The target is a DUF424 domain-containing protein from the TACK group.

Target sequence: MNSWIRGKDLLVAVCDADILGKTFREGRLKIEVKESFYGGKLVSLEEALAALKEASIGNIVGKEIVKSAIEEGIIHKDAVIWIGGQPHAQFIKMFYW

Starting antibody Fv, numbered sequentially along each chain: VH: EVQLVESGGGLVQPGGSLRLSCAASGFIFSIFYMSWVRQAPGKGLEWVSLIDDDGETDYADSVKGRFIISRDNSKNTLYLQMNSLRAEDTAVYYCARGPVIYIFDVWGQGTTVTVSS VL: DIQLTQSPSFLSASVGDRVTITCRASQGIIQSLAWYQQKPGKAPKLLIYGISLLLSGVPSRFSGSGSGTEFKLTISSLQPEDFATYYCQQIYPDEPTTFGQGTRLEIK

Predicted starting complex, target first:
């Protein structure tokens, strides 16, 4: 799990531990599960979900974290894109007005 | 405050070249996918090119071989080198940010490119 | 390429009306769809991603729906600030991302 703060934005990136460093492709779409983006700190599932609840931008890859994030209401199943057998989801919180 | 500010547009003759810049601020530029999206006068949106966080690029077929997207993470700047310009390249060119996938959550104000004799 | 066809291309409506804009894909089951709002002289703004998911701050009168090749943007009660051009955008693994041709929504 990694996080970044700049101004008001908190970006949290999480992946399942077993896919860190791997690349998944389908057509023109690619998920590269880079350690620099998704790595950083090994955390429990509970810790990852807590961090994602605080995030303004969330980016998650992997069957376990995506399933749990849906169950916790952090992401909607419609936000999930499957690339090379791995689910990827993101959420974005911002005000238009 | 997240901002994207495009520059470098102008009037150019067919066959000419132009280099667009997009200055980014208020976020960690190096970890985002960046795109150019254009809009011809009175027309809809057209995706032009993407560069990912490690410099891999993709292009729309209409510009492949003529346009070169690049980024300088030390300057928080995205570039589009446009070569062999044609009348159909006349458009407002937008810089757009994507967290990982082709979802453009932040856009610049655009810069206008006119290709005319 | 996957072509997105929006209907109608132009719509005249009154404040308070319910309006629906349709986006139809030329092929396949697309993985994801987004909707953008653009006012004259301004850059587009993201409204909806993941077919149905509103960005925080987007008014609840906006909703997205659809599956397969047909998707809809609905405004349940049109407000003066909603007069704009609306674009759908598709994400599909084997094709470049593309936008619909746009739907211009004007006050009647």

Every structure and binding change here is a computed prediction, unconfirmed by measurement.

Does heavy-chain V100H give a stronger binder, a weaker one or no change? Stronger, by prediction. In CDR-H3, valine lies against target H88, whereas histidine meets target F37 as the antibody repositions. Ring-to-ring contact may explain the gain. This mutant becomes the incumbent, the design to build on and beat.

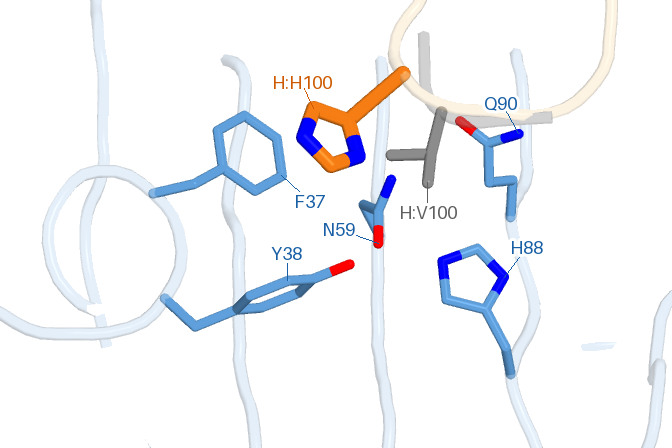
Heavy-chain V100H near target F37 and H88, with the old side chain gray, the new one orange and target residues blue. The close-ups each come from a single predicted structure, whose polar contacts are dashed; some don't hold up in repeat predictions, and the text doesn't count them.

Up, down or flat: where does heavy-chain D105N send predicted binding? Down. This CDR-H3 aspartate only grazes the target, while asparagine rests against target I92. However, heavy-chain R97 loses its hydrogen bond to target Y96, so the acid may help organize the loop's base. D105 stays.

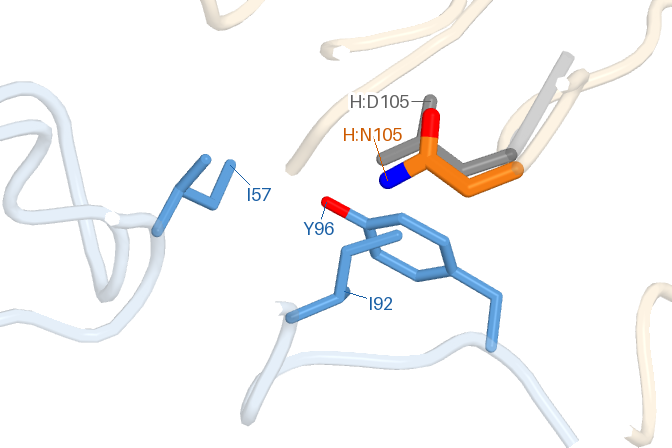
Heavy-chain D105N with target I57, I92 and Y96.

Is light-chain S52Y/S56V likely to make the antibody stickier? No, likely far less sticky, and it is dropped. These CDR-L2 serines hydrogen-bond to target D78 and the backbone of target K93, respectively. Losing their small polar side chains may hurt, but the mutant cannot be reliably placed on the target.

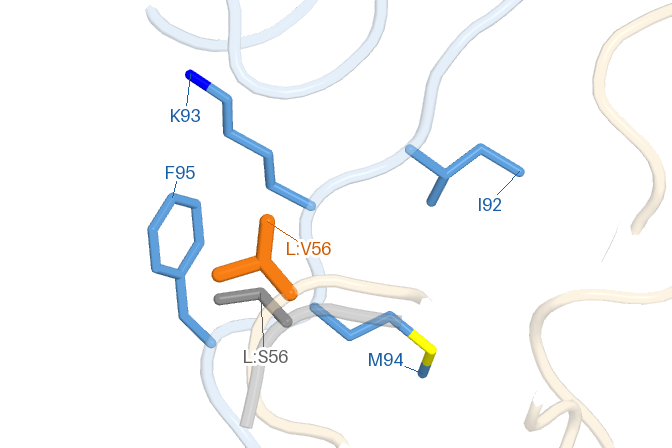
Light-chain S56V beside target K93 and M94.

Does heavy-chain P99N with light-chain Y49N make it stickier? No, the prediction is less sticky. The CDR-H3 proline touches target I57, and the framework tyrosine lies against target F91 and I92. Asparagine 99 only brushes target Q90, and asparagine 49 makes no lasting contact. Lost nonpolar surface is a plausible cause. The incumbent stands.

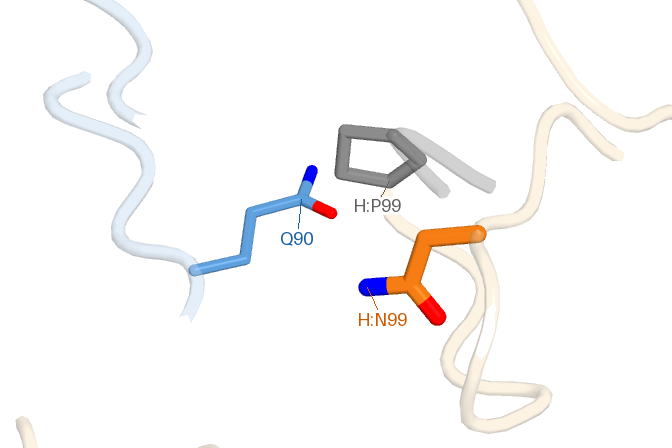
Heavy-chain P99N near target Q90, with the old binder overlaid on the new pose.

Should light-chain L33A be avoided? Here, yes: predicted binding drops, so leucine stays. Neither residue keeps contact with the target from this CDR-L1 position, yet the antibody settles differently and heavy-chain F32 leaves target I57. The effect is presumably indirect.

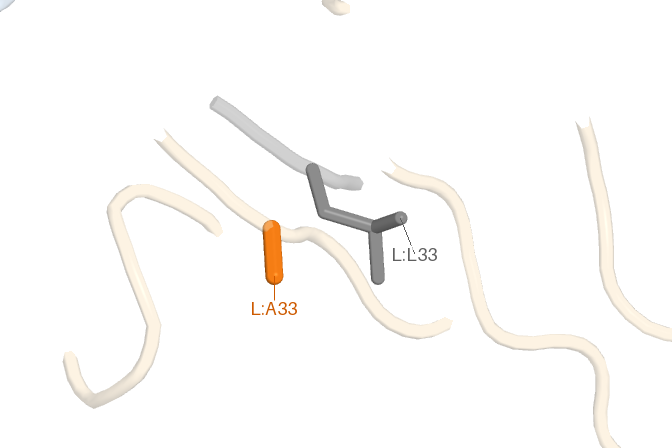
Light-chain L33A, with no target residue close enough to draw.

Stronger, weaker or unchanged: which bin fits light-chain S56I/P93Y? Much weaker, as modelled, so it is discarded. The CDR-L2 serine bonds to the target's K93 backbone, and the CDR-L3 proline nestles against target I31, I81 and I83. Bulkier replacements may not fit, though no dependable complex emerges to show why.

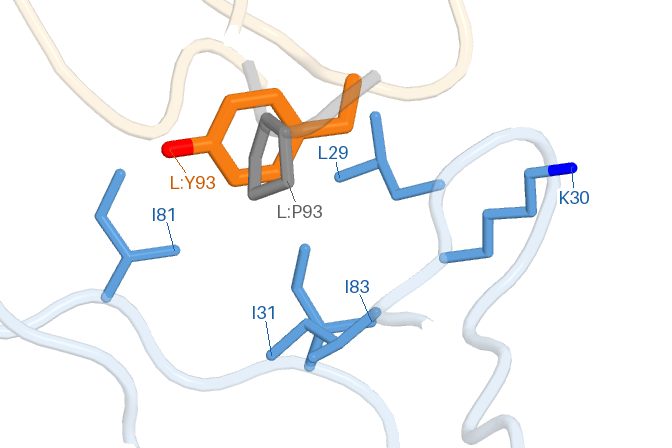
Light-chain P93Y overlaid on the earlier pose, near target L29, I31, I81 and I83.

Does heavy-chain F32Y/D105K move binding up, down or not at all? Sharply down, in the prediction. F32 in CDR-H1 touches target L11 and I57, a greasy spot that may resist a hydroxyl, while D105K reverses a charge in CDR-H3. The mutant's placement is too uncertain to blame either, and neither is kept.

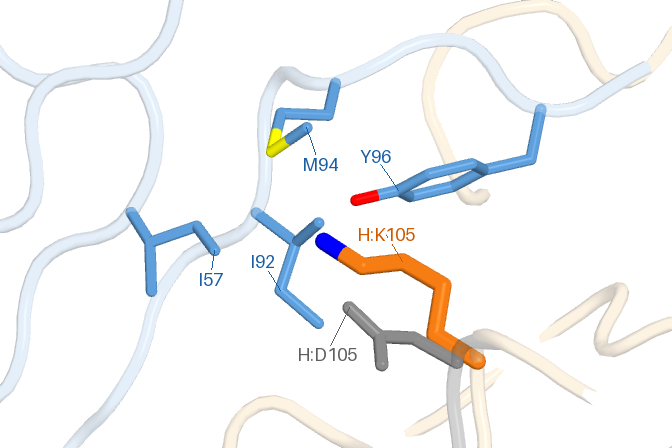
Heavy-chain D105K overlaid on the earlier pose, near target I57, I92 and Y96.

Is heavy-chain I101F/Y102G with light-chain G50R likely to add stickiness? No, a large loss is expected. In CDR-H3, I101 touches target H88, and Y102 hydrogen-bonds to it while contacting target I81, A89 and Q90. Glycine removes that ring, and arginine adds bulk in CDR-L2 near target D78. No credible binding arrangement results, and the incumbent holds.

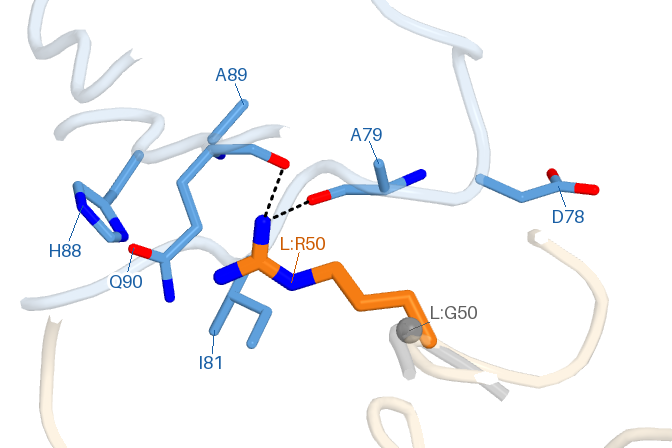
Light-chain G50R near target D78, A79 and I81.

Does heavy-chain H100T make the antibody stickier? No, it is computed to be less sticky. Threonine trades histidine's contact with target F37 for contact and a backbone hydrogen bond with target Q90. That apparently fails to replace the ring, so histidine remains.

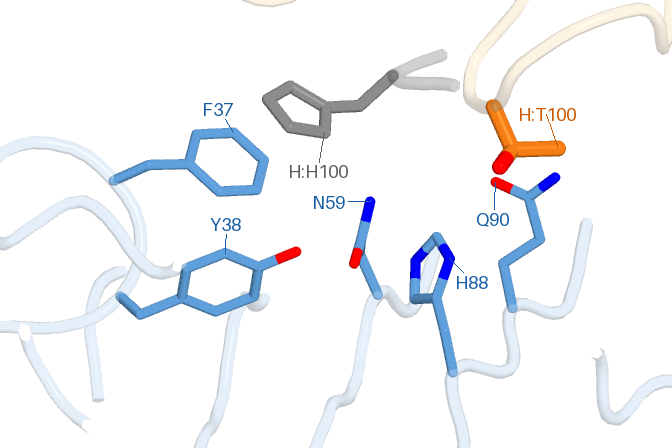
Heavy-chain H100T with target F37, H88 and Q90.

Should heavy-chain Y33W/P99R with light-chain L55H be avoided? Yes, modelled binding falls. Position 99 loses target I57, light-chain 55 in CDR-L2 loses target I92, and all three new side chains merely skim the target. CDR-H1 also loses contacts with target W4 as the antibody moves. Forfeiting these hydrophobic contacts probably matters, and nothing is carried forward.

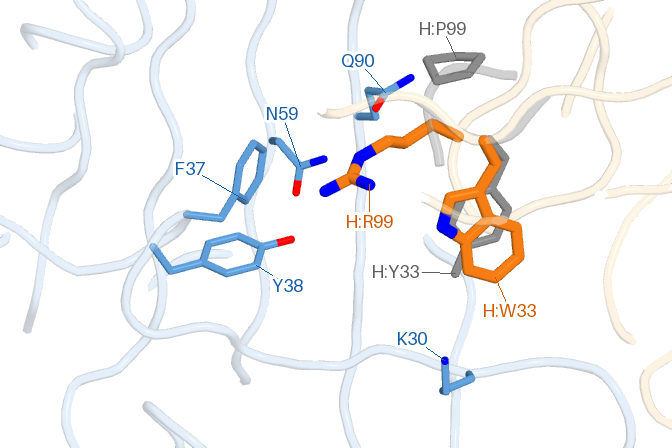
Heavy-chain P99R/Y33W near target K30 and Q90, with the old binder overlaid on the new pose.

Is heavy-chain P99L with light-chain Q31K/L53V stronger, weaker or no different? Predicted stronger, making it the incumbent. Leucine 99 reaches target Q90 and I92 in place of I57. Lysine 31 in CDR-L1 preserves the contacts with target I81 and W82 and adds a salt bridge to target E26. Valine 53 in CDR-L2 still touches target H76 and A79. The new packing and charge pair could both contribute.

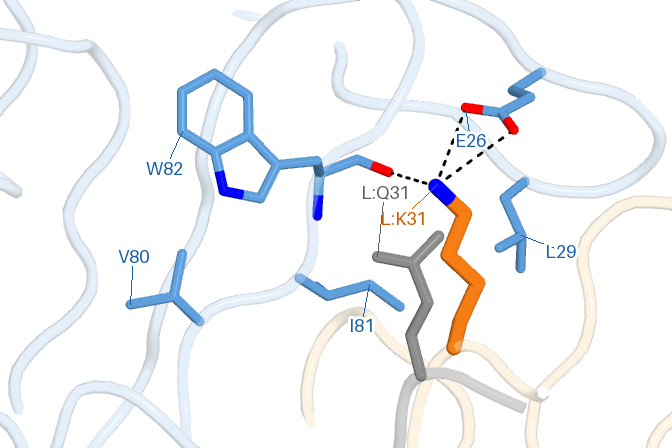
Light-chain Q31K with target E26, I81 and W82.

Up, down or flat for heavy-chain L99F with light-chain V53L/P93N? About flat, by prediction, so the incumbent stays. Phenylalanine adds target F91, leucine adds target D78, and asparagine adds target L29 while retaining proline's backbone hydrogen bond to target R28. Light-chain I91 loses target L29, however, and the extra contacts bring no net benefit.

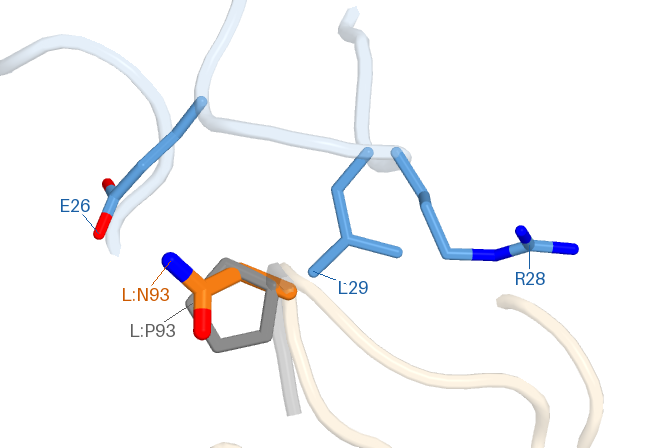
Light-chain P93N beside target E26, R28 and L29.

Is heavy-chain I31L with light-chain I29N/S32G likely to be stickier? Yes, likely stickier, and all three are adopted. Leucine in CDR-H1 keeps target W4 and F37 but gives up L11. Neither CDR-L1 position holds the target before or after, though nearby light-chain K31 gains target L29, as does heavy-chain I101. Subtle loop adjustment may be responsible.

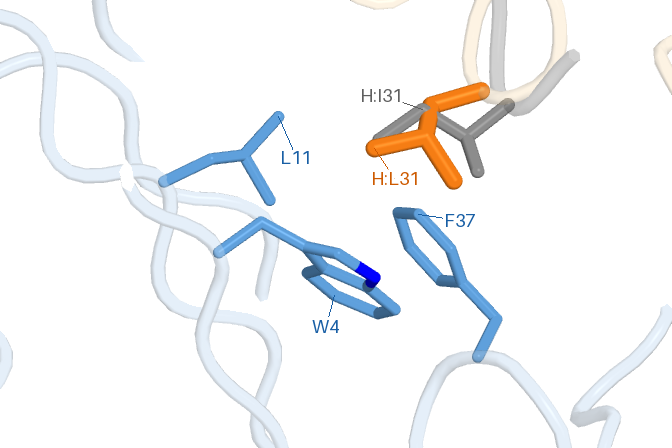
Heavy-chain I31L with target W4, L11 and F37.

Does heavy-chain I101G with light-chain I51A increase stickiness? Yes, according to the prediction, and this becomes the incumbent. Glycine gives up the CDR-H3 isoleucine's contact with target L29, while CDR-L2 position 51 remains out of contact. Heavy-chain E56 also loses a salt bridge to target R25. The contacts do not explain this gain.

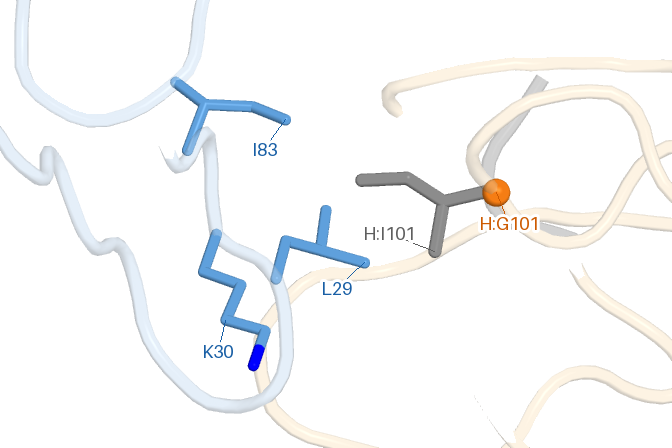
Heavy-chain I101G near target L29, K30 and I83.

Should heavy-chain G98A with light-chain L33A be avoided? No, it boosts predicted binding, and both are kept. Neither the CDR-H3 nor the CDR-L1 position engages the target, but light-chain L55 gains contact with target I92. Since L33A alone hurt earlier, either G98A outweighs it or the intervening mutations have changed its effect.

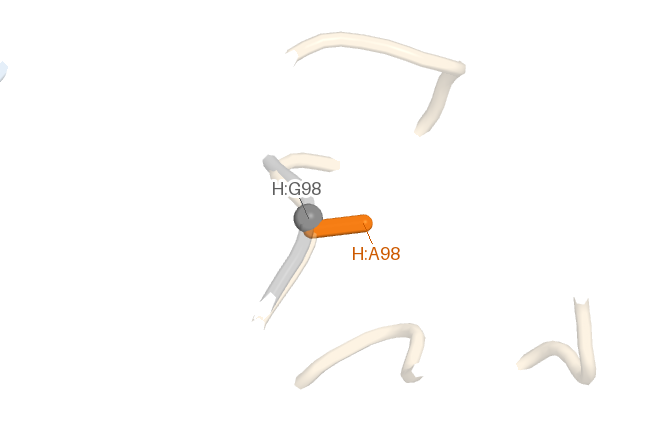
Heavy-chain G98A, with no target residue near enough to show.

Which bin takes heavy-chain H100I with light-chain P93S: stronger, weaker or unchanged? Far weaker, as computed, and it is set aside. Isoleucine exchanges target F37 for target I31 and H88. Serine loses proline's contact with target E26 and its backbone bond to target R28, and scarcely reaches target L29. Disturbing both CDR3 loops may compound the damage.

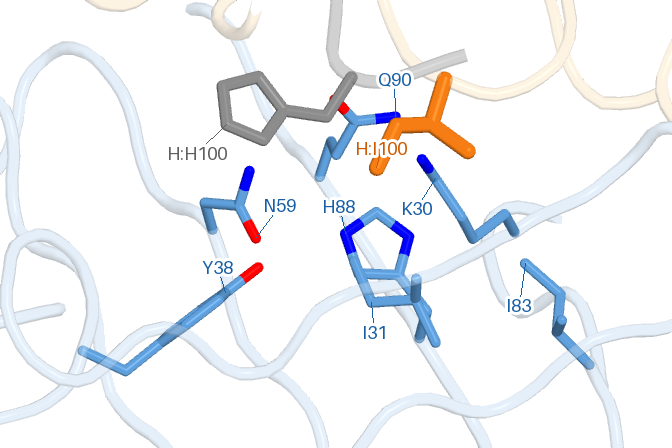
Heavy-chain H100I near target I31, H88 and Q90.

Up, down or flat for the heavy-chain reversion H100V? Predicted down, so histidine stays. Valine keeps the backbone hydrogen bond to target Q90 but swaps target F37 for H88. Like threonine and isoleucine, it misses F37, suggesting that this contact is histidine's advantage.

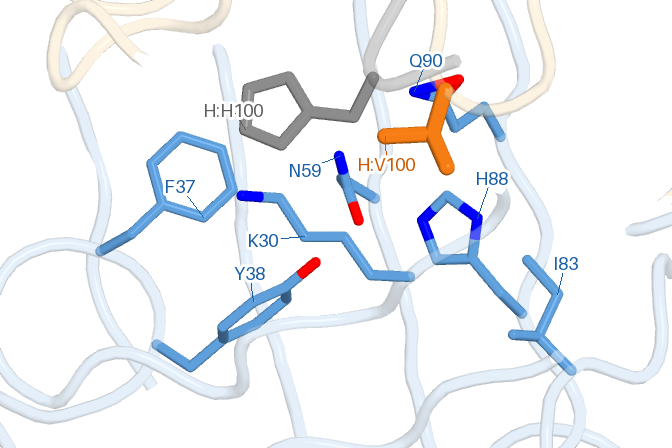
Heavy-chain H100V with target F37, H88 and Q90.

Is heavy-chain I28R/L99F/Y102Q likely to make the antibody stickier? No, likely less sticky, and the incumbent remains. Arginine in CDR-H1 keeps target W4 and bonds to the target's I5 backbone, but loses target R6. Phenylalanine again adds target F91, while glutamine largely surrenders tyrosine's hold on target L29. Heavy-chain H100 also leaves target F37, so several losses may add up.

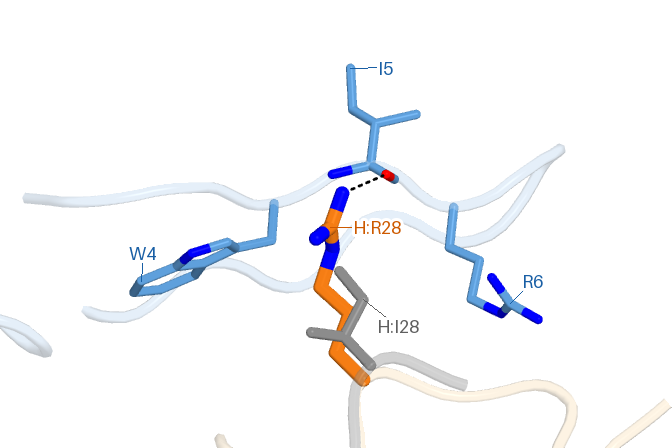
Heavy-chain I28R beside target W4, I5 and R6.

The best design, predicted to bind far better than the start, carries heavy-chain I31L/G98A/P99L/V100H/I101G and light-chain I29N/Q31K/S32G/L33A/I51A/L53V.

Final sequence: VH: EVQLVESGGGLVQPGGSLRLSCAASGFIFSLFYMSWVRQAPGKGLEWVSLIDDDGETDYADSVKGRFIISRDNSKNTLYLQMNSLRAEDTAVYYCARALHGYIFDVWGQGTTVTVSS VL: DIQLTQSPSFLSASVGDRVTITCRASQGNIKGAAWYQQKPGKAPKLLIYGASVLLSGVPSRFSGSGSGTEFKLTISSLQPEDFATYYCQQIYPDEPTTFGQGTRLEIK

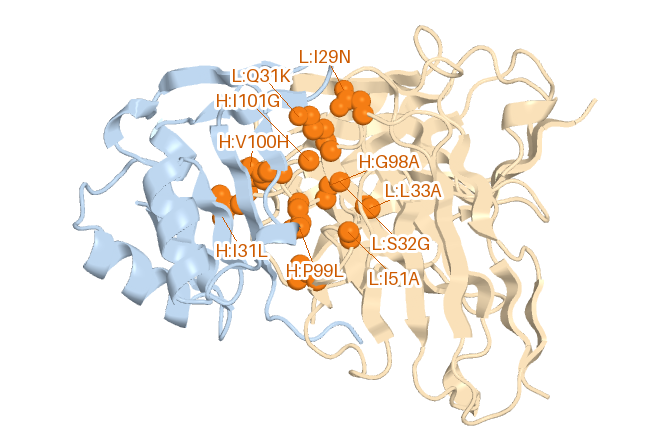
The final complex, with the target pale blue, the binder pale orange and side chains that differ from the start as orange spheres.

Against this target, the predictions most clearly favor histidine at heavy-chain 100, facing target F37, and an aspartate at heavy-chain 105. Evidence from combined mutations also favors nonpolar heavy-chain residues at 28 and 31 against target W4, at 32 against L11 and I57, and at 99 against Q90 and I92. Tyrosine at heavy-chain 102 covers target L29.

On the light chain, they favor lysine at 31 opposite target E26, serines at 52 and 56 bonding to target D78 and K93, leucine at 55 against target I92, and a residue at 93 that preserves the backbone bond to target R28. The final model also pairs CDR-H2 acids with target R28, K30 and K34, and rests light-chain framework residues against target W97, though no mutant changes these directly.

The predictions argue against valine, threonine or isoleucine at heavy-chain 100 and, less certainly, against polar residues at heavy-chain 99 or bulkier replacements for the CDR-L2 serines. They also favor retesting positions that never touch the target, whose effects may depend on the surrounding design.